# Fitting a minibinder to a bacterial archease

A glutamine on one helix of the target, a bacterial archease domain-containing protein, lay within reach of both helices of a 66-residue minibinder.

Target sequence: MANDQRYRTFNRSSDLAVKIFGKTQAELFANSAFALFDIMTDVKTIDLHDHLPLEVEGADRDDLMVNWMRELLYLYQGSGYLLKEFQVHEVKDNYIRGEVRGEKFDPDRHEIQREIRAVVPHHGRMEKTGDRWTAQVVLEL

Starting binder: QIKSTVTEEEFKEILEQFAELRRSPNFKDPESQKKMAYLHKKSEEYWDAKREEQREEIRKRREELQ

Modelled complex:
Amino acid sequence: MANDQRYRTFNRSSDLAVKIFGKTQAELFANSAFALFDIMTDVKTIDLHDHLPLEVEGADRDDLMVNWMRELLYLYQGSGYLLKEFQVHEVKDNYIRGEVRGEKFDPDRHEIQREIRAVVPHHGRMEKTGDRWTAQVVLEL
Amino acid sequence: QIKSTVTEEEFKEILEQFAELRRSPNFKDPESQKKMAYLHKKSEEYWDAKREEQREEIRKRREELQ
């Protein structure tokens, strides 16, 4: 009861709807990043060898969430990074800055359980309900 | 302006090839690593185009708000 989930998934045929939770907007963005990698692999197998700064822009907060998650997906798809820790330093209406930590994929230590093709907007409205923030996105598998 | 030649369909094929290579017992072989580098390069081209699309959309929306 006391510990909030970071995210929850809802399976569809070829898509995965994801609801993300956070006590602050910074935590919401960090938890969205965590959700992406926790869905793809067993995050316990990821070591913290590498540290990457990350800056992302968006037209508004909902666009920013999608762009943030897309950039994280790019780090995996384009550069081979599996990421485990996410620190968000600054969140503005159209800008986010943070740092991410993990390592490059190693077949001796990592297994990809689910490939994610894209992050798309769908009910991706960021809302504050009570004392917490929520957002929704869709992951195309 | 988008100038990338990597289509959505080509990008899906790239992702399938990544998945195949990651599962291969030969992943660390020089030939597999060369193919991995090629796929990363093509993926970077795709993502560069997508980033430019996002930047252009942001510029347009900011101009509309002024």
């Amino acid at each position: 009861m006391a510990n909030d989930q970071r995210y929850r998934t809802f399976n569809r045929s070829s898509d995965l709807a994801v609801k993300i939770f956070g006590k602050t907007q910074a935590e919401l963005f960090a938890n969205s990043a965590f959700a992406l990698f926790d869905i793809m692999t067993d995050v316990k197998t990821i070591d913290l060898h590498d540290h990457l700064p990350l800056e992302v822009e968006g037209a508004d907060r909902d666009d920013l969430m999608v762009n943030w998650m897309r950039e994280l997906l790019y780090l995996y798809q384009g550069s081979g990074y599996l990421l485990k820790e996410f620190q968000v330093h600054e969140v503005k209406d159209n800008y986010i800055r943070g740092e991410v930590r993990g390592e490059k994929f190693d077949p001796d230590r990592h297994e990809i359980q689910r490939e994610i093709r894209a992050v798309v907007p769908h009910h991706g409205r960021m809302e504050k309900t009570g004392d917490r923030w929520t957002a929704q996105v869709v992951l195309e598998l | 302006q988008i100038k990338s030649t990597v289509t959505e369909e080509e990008f899906k094929e790239i992702l399938e090839q990544f998945a195949e290579l990651r599962r291969s017992p030969n992943f660390k072989d020089p030939e597999s690593q060369k193919k991995m580098a090629y796929l990363h390069k093509k993926s970077e081209e795709y993502w560069d185009a997508k980033r430019e699309e996002q930047r252009e959309e942001i510029r347009k929306r900011r101009e509309e708000l002024q």

That glutamine was Gln77. The binder's first helix and the following loop reached from it toward target Phe105 and Asp108, while the second helix ran past target Tyr74 and Glu71 toward Glu57. Each mutant was built on the working design, the best one so far. All structures, gains, losses and ties here were computed estimates, not measurements.

## 1. Leu15Thr + Arg22Tyr

The Leu15Thr + Arg22Tyr mutant was predicted to be a far weaker binder than the starting design. Leu15 had rested against target Gln77 and Arg117, while Arg22 had hydrogen-bonded to target Tyr76 and paired with Glu115. The mutant could not be placed reliably, and neither substitution could be blamed alone.

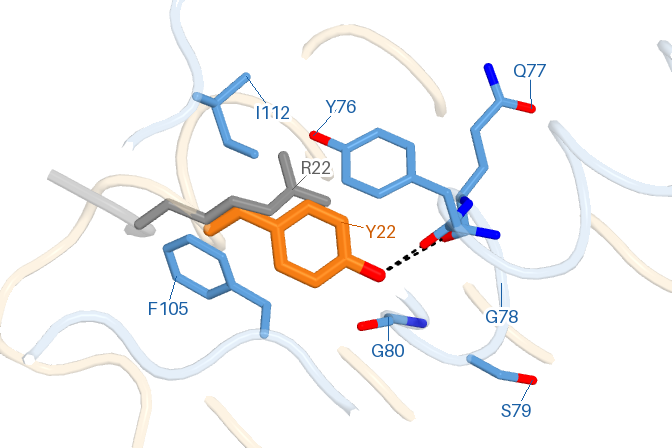
Arg22Tyr near target Tyr76 and Phe105, with the old side chain gray, the new one orange and target residues blue. Throughout, dashed lines are the polar contacts of just the one model drawn; the text goes by what most predictions agree on, which may be fewer bonds.

## 2. Arg51Glu

Following Arg51Glu, the target was expected to be bound far less well. Arg51 had formed a salt bridge with target Glu71 and leaned on Tyr74. No dependable pose emerged, plausibly because two acidic side chains now repelled each other.

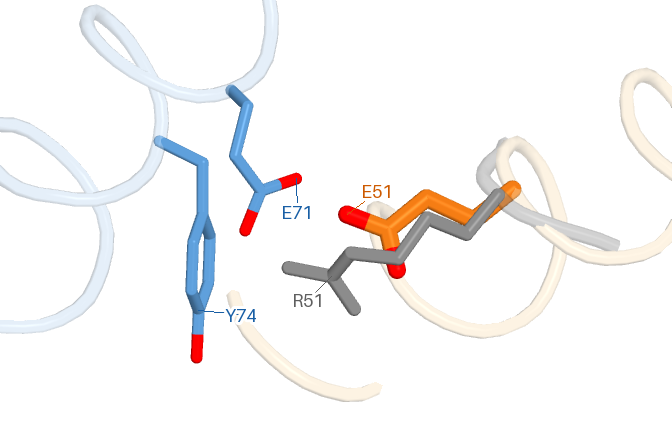
Arg51Glu laid onto the earlier design's pose, beside target Glu71 and Tyr74.

## 3. Leu15Arg + Arg62Pro

Leu15Arg + Arg62Pro was a large predicted regression, leaving the binding geometry uncertain. Arg15 may have repelled target Arg117, which the leucine had touched. Arg62 had only grazed target Gly58 and Asn94, but proline can disrupt a helix, so either substitution could have been responsible.

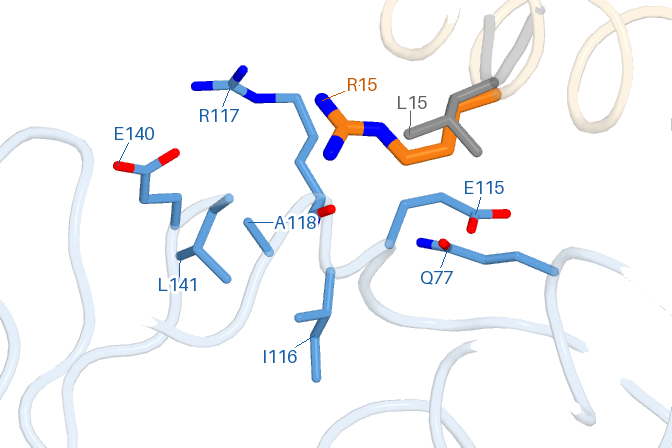
Leu15Arg laid onto the earlier design's pose, near target Gln77, Glu115 and Arg117.

## 4. Phe11Tyr

The modelled affinity of Phe11Tyr seemed about the same as the working design's. Phenylalanine had lain against target Gln77, whereas tyrosine hydrogen-bonded to it. Binder Gln54 gained a hydrogen bond to target Asn67, but binder Glu44 left target Tyr74. The changes may have cancelled out, and the substitution was not kept.

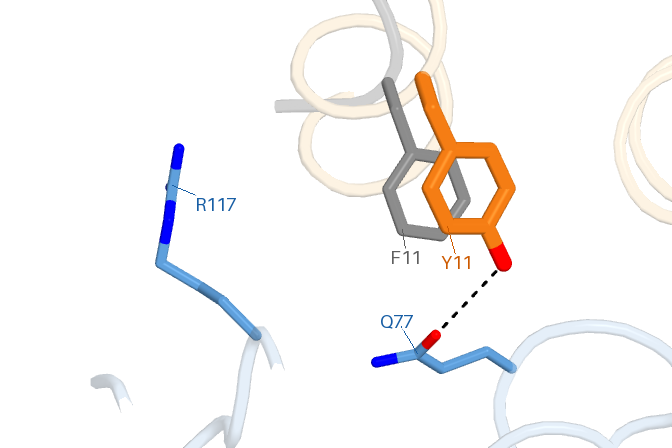
Phe11Tyr beside target Gln77 and Arg117.

## 5. Phe11Leu

With Phe11Leu, predicted binding went down. The ring that had met target Gln77 was gone, and no trustworthy placement was found. Since tyrosine had been tolerated, the position appeared to prefer an aromatic side chain.

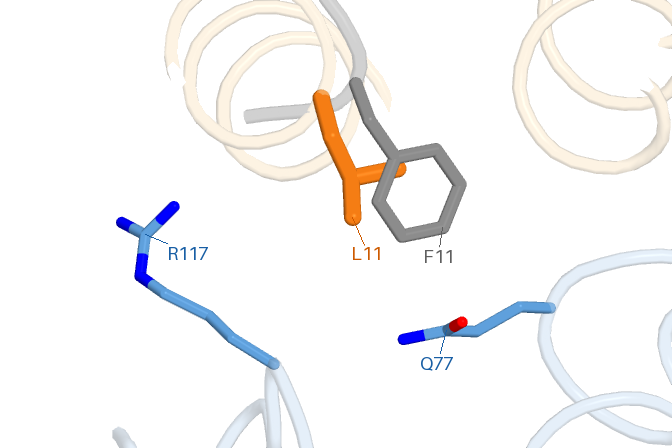
Phe11Leu with target Gln77 and Arg117.

## 6. Glu44Lys + Gln54Arg

Glu44Lys + Gln54Arg performed better in the predictions and became the working design. Arg54 retained the glutamine's contact with target Asn67 and added a salt bridge to Glu71. Lys44 found no lasting partner, whereas Glu44 had touched target Tyr74, and binder Trp47 lost contact with target Arg70. The new charge pair was a likely explanation, although neither substitution was tested alone.

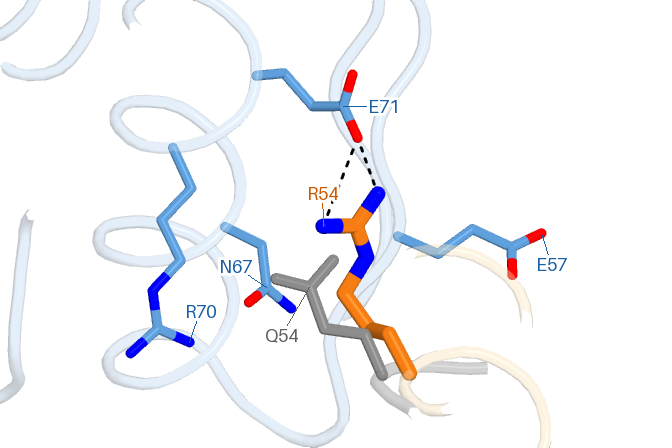
Gln54Arg among target Glu57, Asn67, Arg70 and Glu71.

## 7. Trp47Phe

The Trp47Phe mutant was essentially no different from the working design in computed binding. Both rings lay against target Tyr74 and Gln77, suggesting that the smaller aromatic supplied enough surface here. Tryptophan stayed.

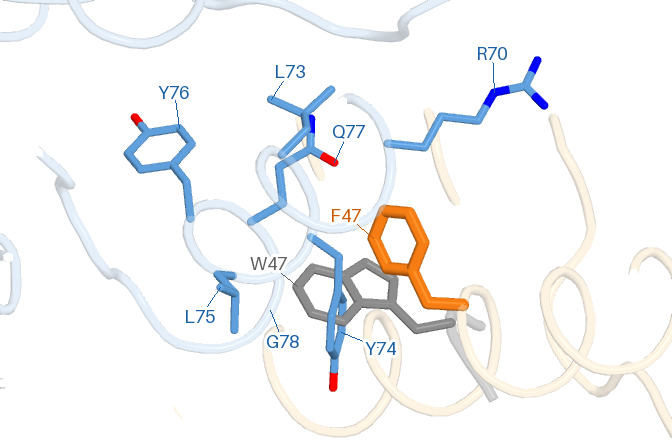
Trp47Phe near target Arg70, Tyr74 and Gln77.

## 8. His40Lys

After His40Lys, the target was predicted to be held far more weakly. His40 had hydrogen-bonded to the backbone of target Gly78 and touched Ser79. The mutant had no reliable pose; perhaps a long, positive side chain was unsuitable so near target Lys104.

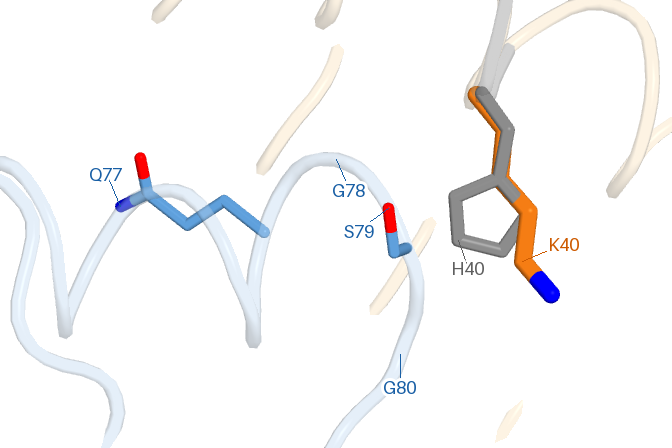
His40Lys beside target Gln77, Gly78, Ser79 and Gly80.

## 9. Ser43Leu

Ser43Leu was a computed step backward. Serine had only brushed target Gln77 and Gly78, while leucine pressed against Gln77. More contact did not help, possibly because this close approach to the target's backbone suited a small, polar residue.

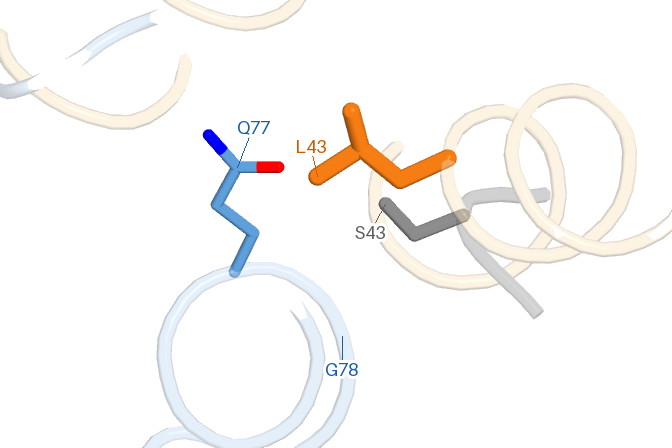
Ser43Leu facing target Gln77 and Gly78.

## 10. Phe18Leu

The predicted affinity of Phe18Leu was far higher, making it the working design. Both side chains scarcely reached target Gln77, so direct contact did not explain the gain. Elsewhere, binder Lys44 met target Tyr74 and Gly78, and binder Trp47 regained target Arg70, although binder His40 lost its hydrogen bond to target Gly78. The smaller leucine may have let the helices settle differently.

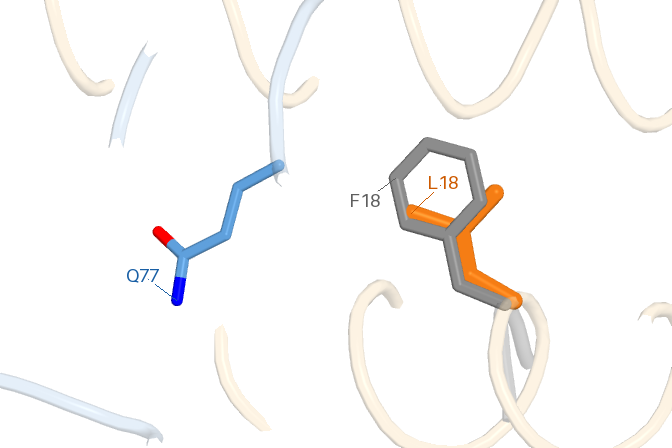
Phe18Leu near target Gln77.

## 11. Phe11Tyr

With Phe11Tyr, modelled binding this time went up, and the substitution was kept. Phenylalanine had skimmed target Gln77, and tyrosine merely skimmed Tyr74. Binder Ser43 lost a hydrogen bond to the target's backbone, and binder Lys44 lost its recent contacts, leaving the gain unexplained. A substitution that was neutral in one background had helped in another.

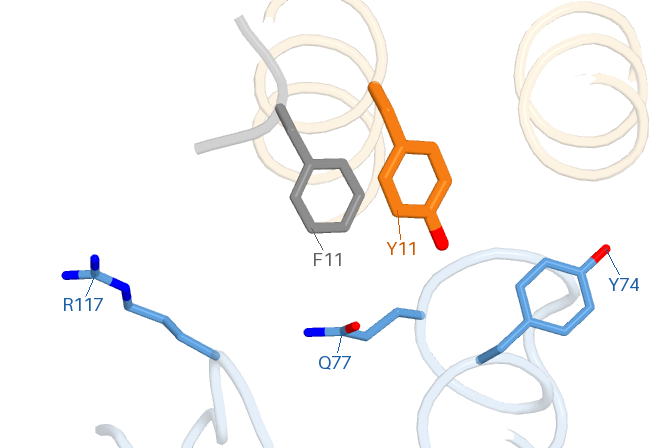
Phe11Tyr with target Tyr74, Gln77 and Arg117.

## 12. His40Glu

His40Glu outperformed the working design in the predictions and replaced it. Glutamate gave up the hydrogen bond to target Gly78, which histidine showed again in this comparison, but stayed against Ser79 and formed a salt bridge with Lys104. Charge complementarity would explain both this gain and the earlier loss with lysine. Meanwhile, binder Arg22 exchanged its bonds to the side chains of target Tyr76 and Glu115 for hydrogen bonds to the backbone of Tyr76 and Gln77.

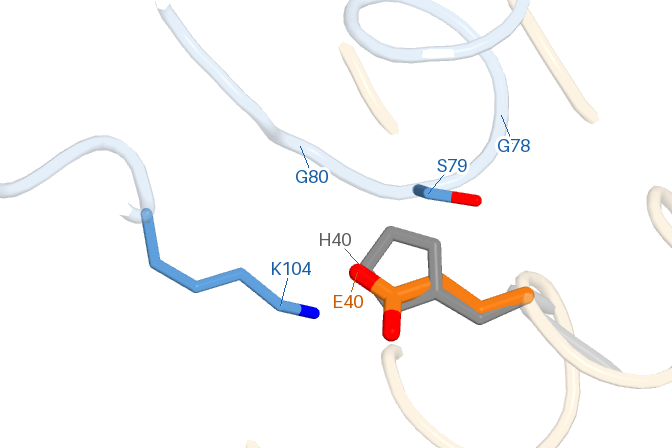
His40Glu beside target Gly78, Ser79 and Lys104.

## 13. Leu15Thr + Trp47Phe

The Leu15Thr + Trp47Phe mutant was a weaker predicted binder. Thr15 still touched target Gln77. Phe47 still lay against target Arg70, Glu71 and Tyr74, but lacked tryptophan's hydrogen bond to Glu71, and binder Leu18 slipped off target Gly78. Trp47Phe had been neutral when that bond was absent, so the loss could not be assigned to threonine alone.

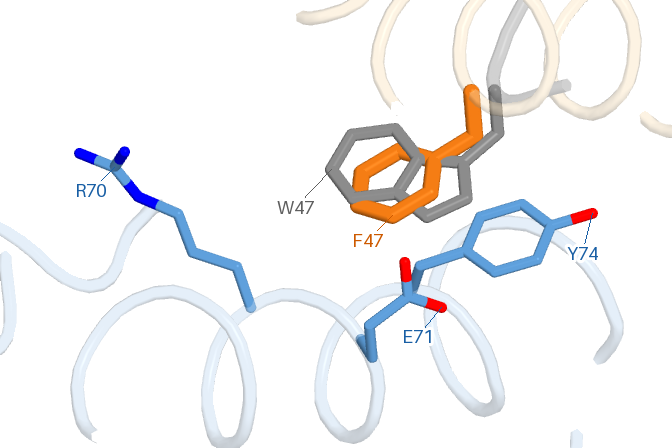
Trp47Phe against target Arg70, Glu71 and Tyr74.

## 14. Leu18Phe + Phe27Leu

Following Leu18Phe + Phe27Leu, the target was expected to be bound much less tightly. Leu27 preserved the binder loop's contacts with target Phe105 and Pro107. Phe18 lost leucine's fit against target Gly78, and binder Arg22 and Ser43 lost hydrogen bonds to the backbone of target Gln77 and Gly78, respectively. This suggested a shift across the interface.

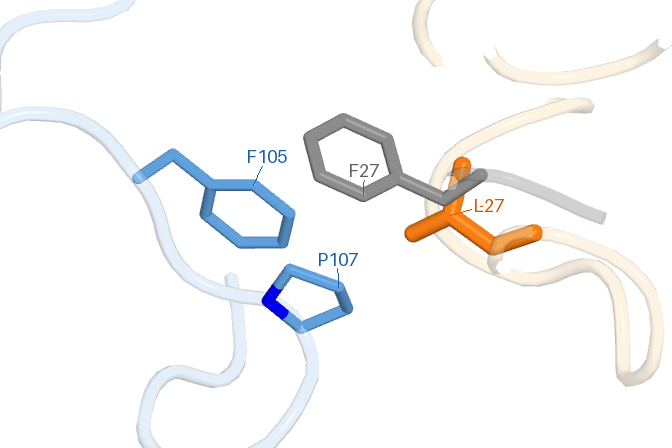
Phe27Leu beside target Phe105 and Pro107.

## 15. Leu18Phe

Leu18Phe alone was also a large predicted regression. The ring lay against target Gln77 instead of Gly78. Binder Glu40 lost target Ser79 and Lys104, and binder Lys12 approached the like charge of target Arg117. Restoring phenylalanine could therefore account for the preceding loss, leaving the effect of Phe27Leu unresolved.

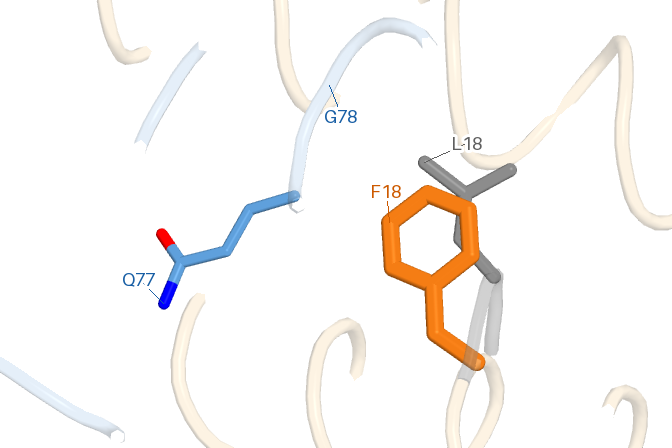
Leu18Phe near target Gln77 and Gly78.

## 16. Arg22Val

The computed affinity of Arg22Val was lower than the working design's. Valine still touched target Phe105, but lost arginine's contact with Tyr76 and its hydrogen bonds to the backbone of Tyr76 and Gln77. The position apparently rewarded reach and hydrogen-bond donors, which valine's side chain lacks.

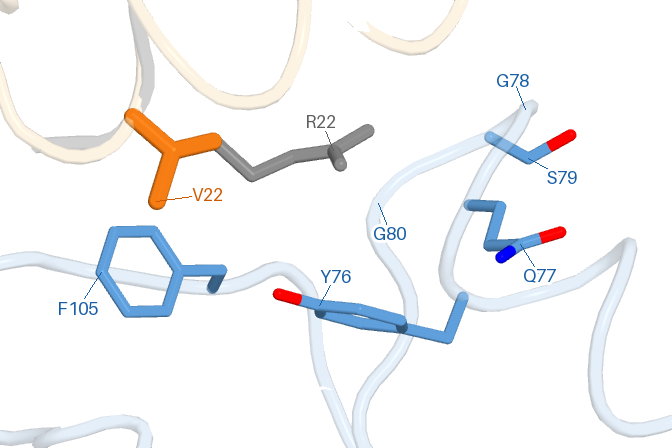
Arg22Val near target Tyr76, Gln77 and Phe105.

## What the target favored

The best design was mutant 12, predicted to bind far better than the start. It carried Phe11Tyr + Phe18Leu + His40Glu + Glu44Lys + Gln54Arg.

Final binder: QIKSTVTEEEYKEILEQLAELRRSPNFKDPESQKKMAYLEKKSKEYWDAKREERREEIRKRREELQ

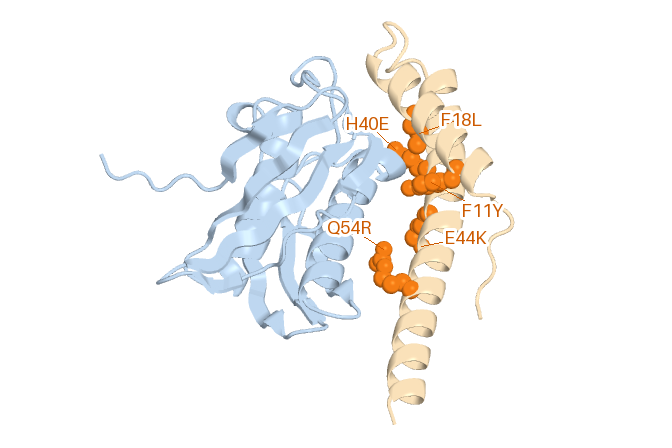
The final complex, with the target pale blue, the binder pale orange and side chains that differ from the start as orange spheres.

The predictions favored charges matched to their local partners: binder Arg51 and Arg54 at target Glu71, and binder Glu40 at target Lys104. Binder Lys28 also paired with target Asp106 and Asp108, and binder Arg55 with target Glu57, though neither was varied.

Around target Tyr74 to Gly78, the preferred binder had leucines at 15 and 18, a long hydrogen-bond donor at 22, a small polar residue at 43, and aromatics at 11 and 47. Binder Phe27 supplied a nonpolar face for target Phe105 and Pro107.

The predictions argued against a binder with leucine at 11, phenylalanine at 18, valine at 22 or leucine at 43, and strongly against placing like charges opposite the target's, as with lysine at 40 or glutamate at 51.